Antibody variants against the NatC auxiliary subunit Naa38

A strand leucine, exposed enough for an antibody to lean on, marks this site on N-alpha-acetyltransferase 38, the NatC auxiliary subunit from Schizosaccharomyces pombe. Around it lie other nonpolar side chains, along with arginines and an acidic loop.

The target sequence is: MENGEILLTSWLNRSVHIEIFDERKFIGKFLCTDREGAAILSNTTEYNKGFSRALGLVVIPGKHIKSFSVRA

The starting antibody Fv is: VH: QVQLVQSGAEVKKPGASVKVSCKASGYTLRYDLIHWVRQAPGQGLEWVGWILPGFGLTFYAQKFRGRVTMTRDTSISTAYMELSRLRSDDTAVYYCARQNLGDHATLSGFDPWGRGTLVTVSS VL: QAVLTQPPSVSGAPGQRVTISCTGSSSDTIAGTDVHWYQQLPGTAPKLLIYENNKRPSGVPDRFSGSKSGTSASLAITGLQAEDEADYYCQSWDISSNAIVFGGGTQLTVL

Modelled complex:
């Protein structure tokens, strides 16, 4: 198991905050990722220019991710 | 275009298991969900669960947890739904349907649907 | 778990406009989620008719339209035709359980 995979495994089931390049933000539970850097989130809320909506399950391709942070 | 080709009709006795297949032919996205939805004769649509084949993730409707298992074989682009301990009220057409999540974290409807697999449970 | 309620049946004459409602339960916040609609012709699989509340896939005529307000969604069919006689289902999901939910279906009869 590579060091990157170990770090991502330790973040599983944690609440994460993801911003994508079109400026939308997502807060949800980090379920898994792949080697291409996609993030699979559950219980996800999308925030877009002051509006929010619940999405549930979301797949965010890694190429779209501007920032990724884990919340304590 | 994507087509979902399902296995043929099944006749089973109560207490048996059935395994229905759903093969995607044509182009699929890595992040498509495959949903299973059943329809008893003369009744509405009932969601059974989904699988994300690229990751092997599954999520089942509460009613079916403990009796349903969804699997896949990515080498042949096929998803499976197995339902165990069959009862007569499991008689239904079982559909698979794709949900394309897209490249931009958006939710779409279910498109396409398979033609359905009739499972008949009778003594 | 949230319930989506549709009228069991609606009818209309050729050329007329009909609407089919889809109402979420009071404990259900899925009106804040996207709603999709499916047409099921007799003996066939469902077909996606409207997605993301009001969008039409390629090949669906513009006489089919969707809208959403509050906890209720509506499918409108104008210029009603005999081939529109089918069952129609709304679908969304339940935020609290993460489960997919279908409405009970509406049988449209063209008189």
């Amino acid at each position: 198991m590579e060091n990157g995979e170990i770090l991502l495994t330790s973040w599983l089931n944690r609440s994460v905050h993801i911003e994508i390049f079109d400026e939308r933000k997502f807060i949800g539970k980090f379920l898994c990722t792949d080697r291409e850097g996609a993030a699979i989130l559950s219980n996800t809320t999308e925030y877009n220019k002051g509006f929010s909506r619940a999405l549930g399950l979301v797949v965010i391709p890694g190429k779209h991710i501007k920032s990724f942070s884990v919340r304590a | 275009q994507v087509q979902l080709v399902q296995s043929g009709a099944e006749v089973k006795k109560p207490g048996a298991s059935v395994k229905v297949s759903c093969k995607a032919s044509g182009y699929t996205l890595r992040y498509d969900l495959i949903h299973w939805v059943r329809q008893a004769p003369g009744q509405g649509l009932e969601w059974v669960g989904w699988i994300l084949p690229g990751f092997g993730l599954t999520f089942y409707a509460q009613k079916f947890r403990g009796r349903v298992t969804m699997t896949r074989d990515t080498s042949i682009s096929t998803a499976y739904m197995e339902l165990s301990r069959l009862r007569s009220d499991d008689t239904a057409v079982y559909y698979c349907a794709r949900q394309n999540l897209g490249d931009h974290a958006t939710l779409s409807g279910f498109d396409p649907w398979g033609r359905g697999t009739l499972v008949t449970v009778s003594s | 778990q949230a319930v989506l309620t549709q009228p069991p049946s609606v009818s209309g004459a050729p050329g007329q406009r009909v609407t089919i409602s889809c109402t979420g339960s009071s404990s259900d916040t899925i009106a804040g989620t996207d709603v999709h609609w499916y047409q099921q012709l007799p003996g066939t699989a469902p077909k996606l008719l409207i997605y993301e509340n009001n969008k039409r896939p390629s090949g669906v005529p513009d006489r089919f339209s969707g809208s959403k307000s509050g906890t209720s969604a509506s499918l409108a069919i104008t210029g009603l035709q005999a081939e529109d006689e089918a069952d129609y289902y709304c679908q969304s999901w339940d935020i609290s359980s993460n489960a997919i939910v279908f409405g009970g279906g509406t049988q449209l009869t063209v008189l």

All structures and binding outcomes here are computational estimates, and none has been measured. Antibody residues carry H: or L: for the heavy or light chain, target residues have no prefix, and numbering runs sequentially along each chain. Each mutant is built on and compared with the reference, the best design so far.

H:H104Q changes a CDR-H3 histidine that touches and hydrogen-bonds to His64 and makes a backbone hydrogen bond with Arg24. Predicted binding is about the same, so the starting design remains the reference. Glutamine keeps the backbone bond and still lies against His64, which suggests that the lost hydrogen bond is worth little.

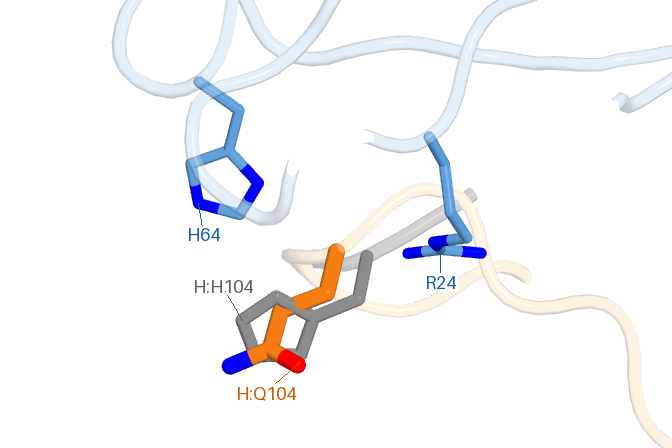
H:H104Q beside Arg24 and His64, with the old side chain gray, the new one orange and target residues blue. Here and below, any dashes link polar atoms that lie close in one sampled model; some don't hold up in repeat predictions, and the text doesn't count them.

In CDR-L3, L:W93F replaces a tryptophan lying along Ala54, Leu55 and Gly56. The mutant is predicted to bind more tightly and becomes the reference. Phenylalanine keeps Ala54 and Gly56 but lets go of Leu55. A single ring may fit this stretch of strand more comfortably.

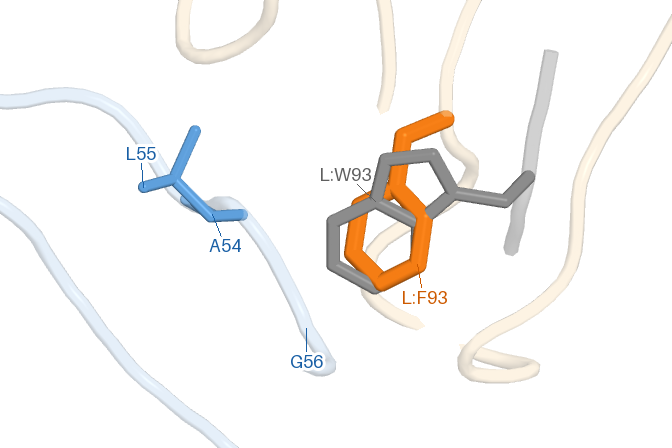
L:W93F beside Ala54, Leu55 and Gly56.

H:H104F returns to the histidine with the backbone bond to Arg24. The mutation is predicted to be harmless but no help, and is set aside. The ring reaches Ile20, Arg24, Ile60, Pro61 and His64, a gain perhaps offset by losing that bond and a salt bridge between L:Glu52 and Arg53.

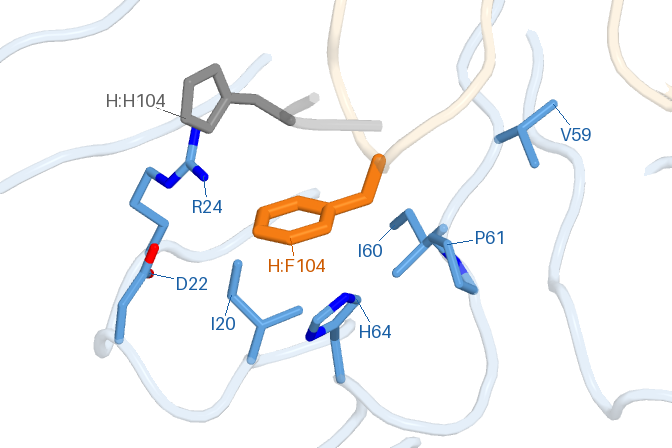
H:H104F among Ile20, Arg24, Ile60, Pro61 and His64, with the old binder laid onto the new pose.

L:T33S removes a methyl group from a CDR-L1 threonine that only grazes Ala54. This is expected to hurt binding. Serine grazes Ala54 too, so the local contacts do not explain the result.

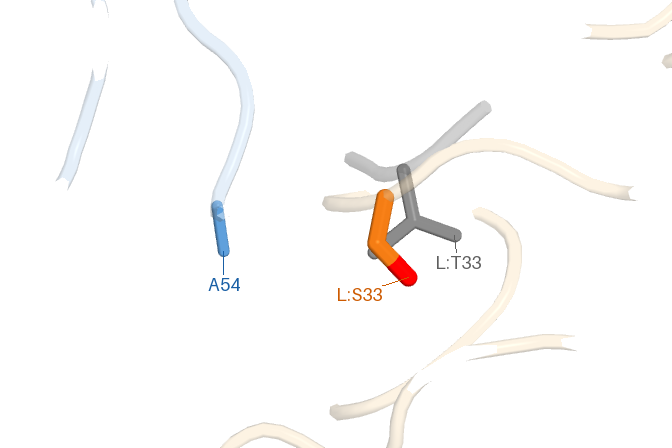
L:T33S beside Ala54.

H:F55Y adds a hydroxyl to the CDR-H2 ring resting on Cys32, Asp34 and Ile40. Predicted binding holds level, and the reference stays. Tyrosine keeps those contacts and hydrogen-bonds to Asp34, but H:Tyr31 loses its own bond to that residue, possibly an even trade.

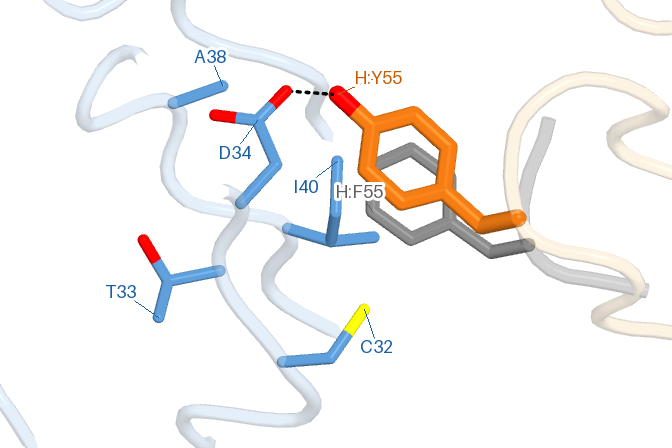
H:F55Y beside Cys32, Asp34 and Ile40.

H:T106E puts an acid in place of a CDR-H3 threonine that lightly brushes Arg24 and Arg53. The mutant is predicted to bind more weakly. Despite the nearby arginines, glutamate finds no lasting partner, so its charge may be a cost with no return.

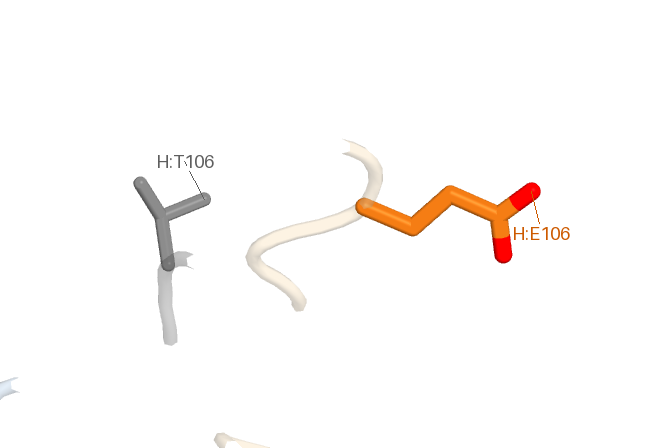
H:T106E, with the old binder laid onto the new pose.

H:T106K puts the opposite charge near the same arginines. It too is predicted to diminish binding, and lysine likewise settles against nothing on the target. Since both charges lose, the position probably prefers a short, neutral side chain.

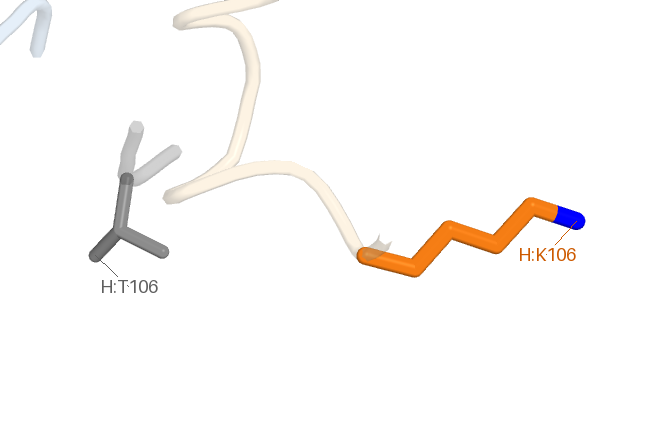
H:T106K, with the old binder laid onto the new pose.

In CDR-L2, L:E52Y replaces the glutamate that forms a salt bridge with Arg53. The change is predicted to be harmful. Tyrosine only skims the arginine, apparently too little to repay the lost ion pair.

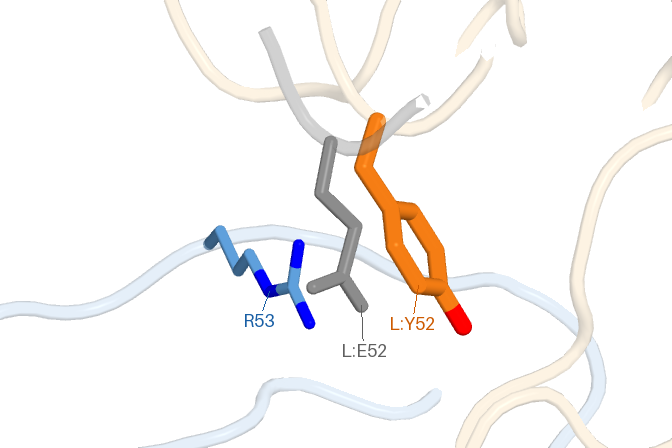
L:E52Y beside Arg53.

L:E52W swaps the same Arg53 partner for a larger aromatic. This is predicted to boost binding, and the mutant becomes the reference. Tryptophan also hardly meets Arg53, so the salt bridge is dispensable. Elsewhere H:Tyr31 gains Pro61, H:Asp103 pairs with Arg24, and H:Leu107 reaches Leu57. Of these, only the Leu57 contact did not also appear with tyrosine, so the benefit may come indirectly, from how CDR-H3 settles.

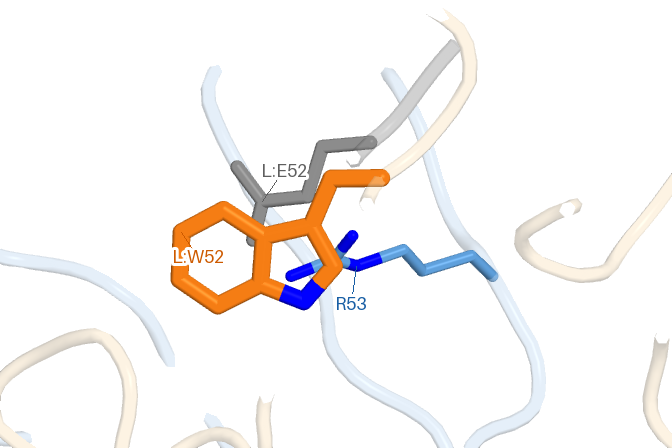
L:E52W beside Arg53.

H:L33A shortens the CDR-H1 leucine that presses against Leu57, the target's exposed strand leucine. The mutant is predicted to bind far more weakly. Alanine scarcely reaches Leu57, and the pose shifts. H:Leu52 and H:Leu101 move onto Leu57 but seem unable to replace the original nonpolar fit.

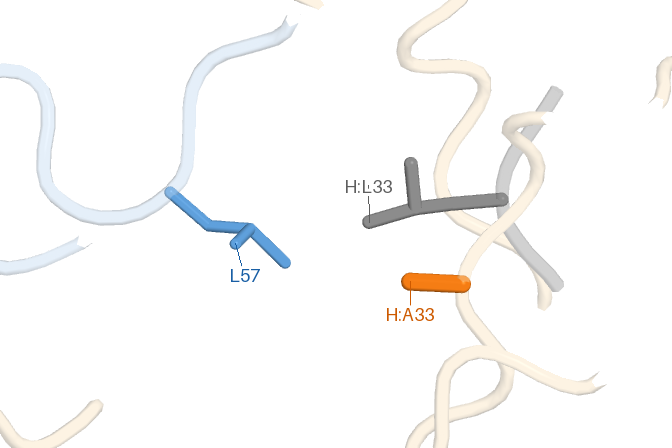
H:L33A beside Leu57.

H:T106E is now made in the current reference, where the threonine sits against Phe26 and Leu55. Here it is expected to hurt binding greatly. Glutamate again holds no stable contact, and the larger penalty plausibly reflects the nonpolar contacts that the threonine now has to lose.

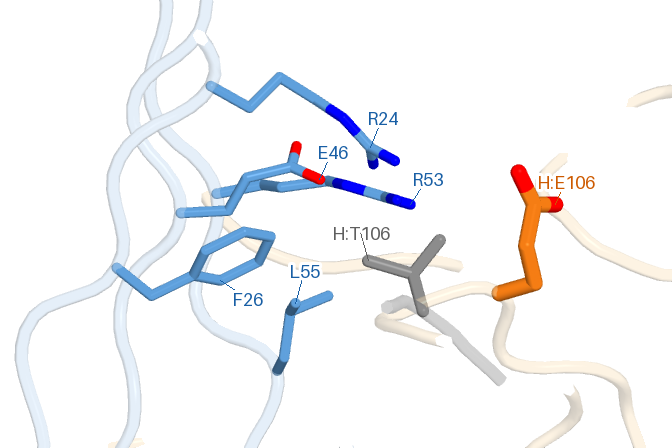
H:T106E with Arg24, Phe26, Glu46, Arg53 and Leu55.

In the same loop, H:D103Q neutralizes the aspartate paired with Arg24. Predicted binding is sharply diminished. Glutamine makes only a glancing contact with His64, and H:Tyr31 and H:Leu101 both leave Pro61. The salt bridge probably helps to position the loop as well as attracting the target.

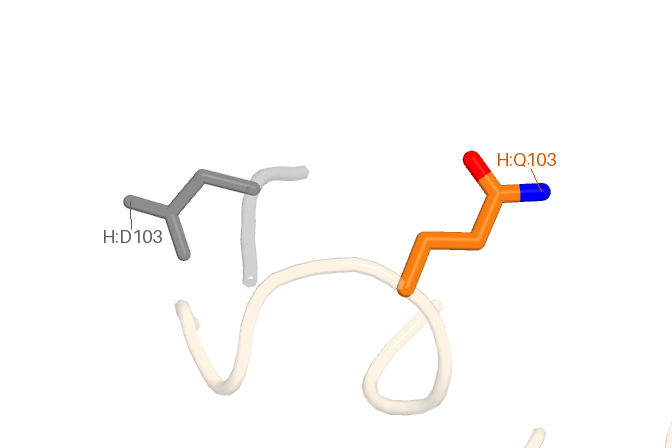
H:D103Q, with the old binder laid onto the new pose.

L:N98D puts a charge on a CDR-L3 position in faint contact with Asn43 and Gly56. It is predicted to leave binding much as it was and is not kept. Aspartate stays just as loosely engaged, now also near Ser42, which may be why the charge matters little.

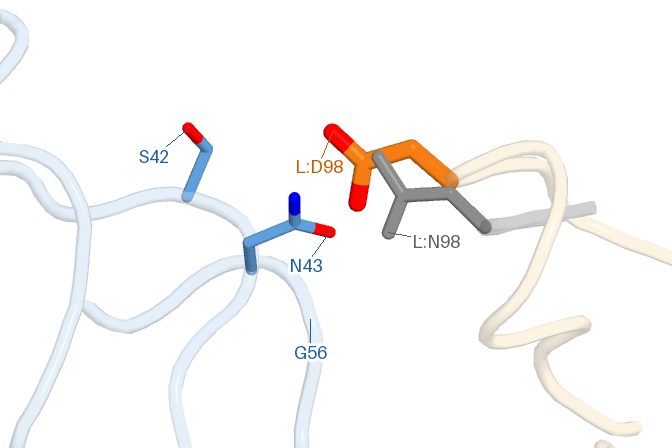
L:N98D beside Ser42, Asn43 and Gly56.

L:F93Y adds a hydroxyl to the CDR-L3 phenylalanine, which in this reference lies on Leu55 and Gly56. The mutation is predicted to be helpful and is carried into the reference. Tyrosine covers Ala54 as well, and L:Asn98 gains a hydrogen bond to Asn43, suggesting that the loop sits better as a whole.

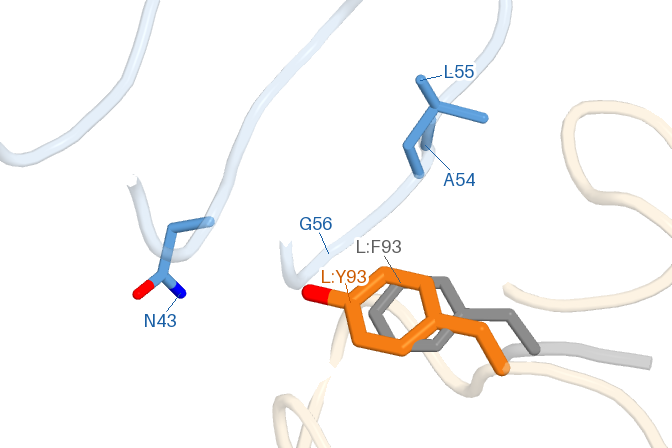
L:F93Y with Asn43, Ala54, Leu55 and Gly56.

In CDR-H1, H:R30H replaces an arginine that lies against Asp34 and forms a salt bridge with it. No real change in binding is predicted, and arginine stays. Histidine hydrogen-bonds to Asp34, which appears to be an adequate substitute.

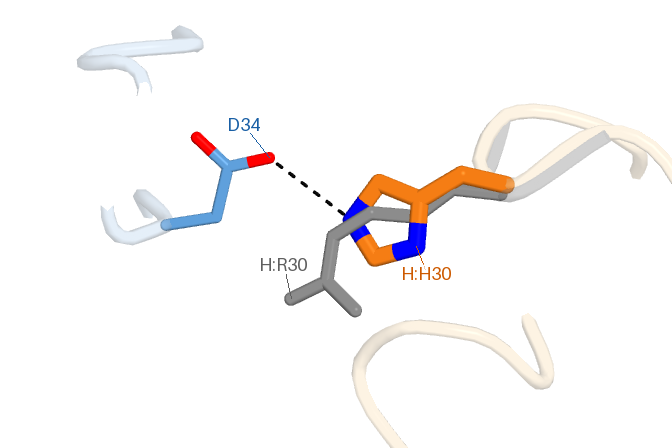
H:R30H beside Asp34.

H:F55L exchanges the ring over Cys32, Asp34 and Ile40 for a branched aliphatic side chain. This is predicted to be very harmful. Leucine keeps Asp34 and Ile40 and picks up Glu5 but loses Cys32, while H:Leu52 and H:Leu57 come off Ile40 and Leu31, respectively. Given that tyrosine is tolerated, this patch seems to need a flat aromatic face.

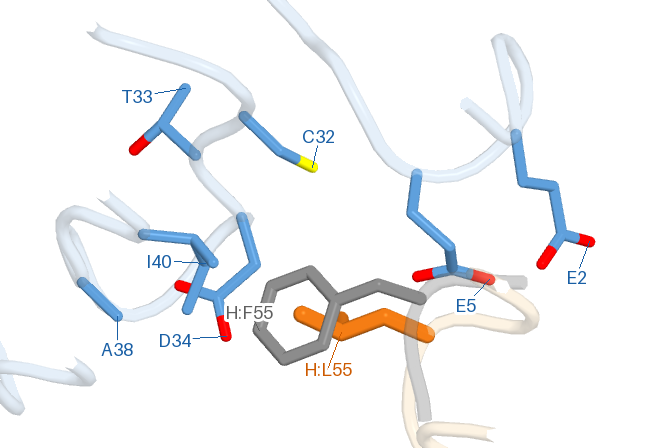
H:F55L with Glu5, Cys32, Asp34 and Ile40.

L:N98E replaces the asparagine now hydrogen-bonded to Asn43. The mutant is predicted to bind more weakly, though with some doubt, and is not kept. Glutamate merely brushes Asn43, and L:Tyr93 slips off Ala54. The contrast with aspartate could reflect the extra length, or the fact that there is now a hydrogen bond to lose.

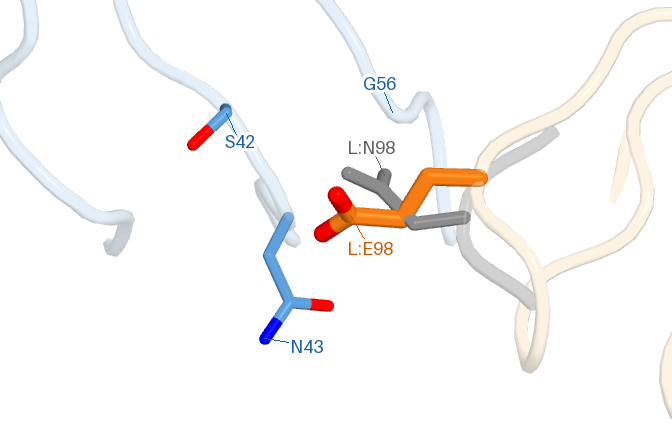
L:N98E beside Ser42, Asn43 and Gly56.

The best design of the series carries L:E52W/L:W93Y and is predicted to bind far more tightly than the start, with a confidently modelled interface. Its sequence is: VH: QVQLVQSGAEVKKPGASVKVSCKASGYTLRYDLIHWVRQAPGQGLEWVGWILPGFGLTFYAQKFRGRVTMTRDTSISTAYMELSRLRSDDTAVYYCARQNLGDHATLSGFDPWGRGTLVTVSS VL: QAVLTQPPSVSGAPGQRVTISCTGSSSDTIAGTDVHWYQQLPGTAPKLLIYWNNKRPSGVPDRFSGSKSGTSASLAITGLQAEDEADYYCQSYDISSNAIVFGGGTQLTVL

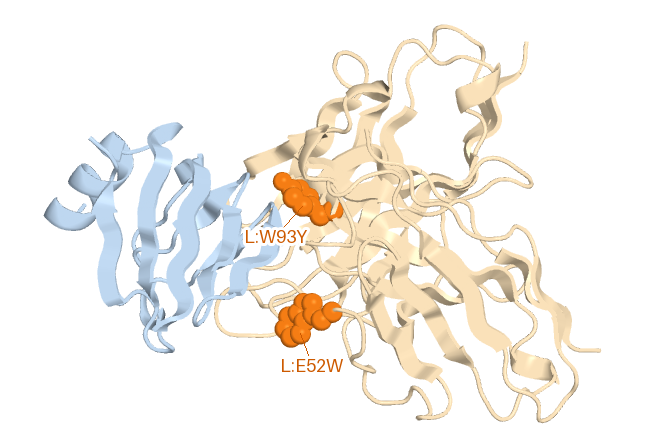
The final complex, with the target pale blue, the binder pale orange and side chains that differ from the start as orange spheres.

The predictions favor a binder that covers the target's nonpolar strands closely, with leucine at H:33 against Leu57, an aromatic ring at H:55 over Cys32 and Ile40, and a compact, neutral threonine at H:106 beside Leu55. The charge with the clearest support is aspartate at H:103, facing Arg24. On the light chain they favor tyrosine at L:93 along Ala54 to Gly56, tryptophan at L:52, threonine at L:33 and, less certainly, asparagine at L:98. H:30 and H:104 tolerate the substitutions tried. The changes to avoid are trimming H:33, removing the ring at H:55 or the acid at H:103, and putting a long charged side chain at H:106. Aromatics should not be treated as interchangeable either, since tyrosine at L:52 is expected to hurt where tryptophan is expected to help.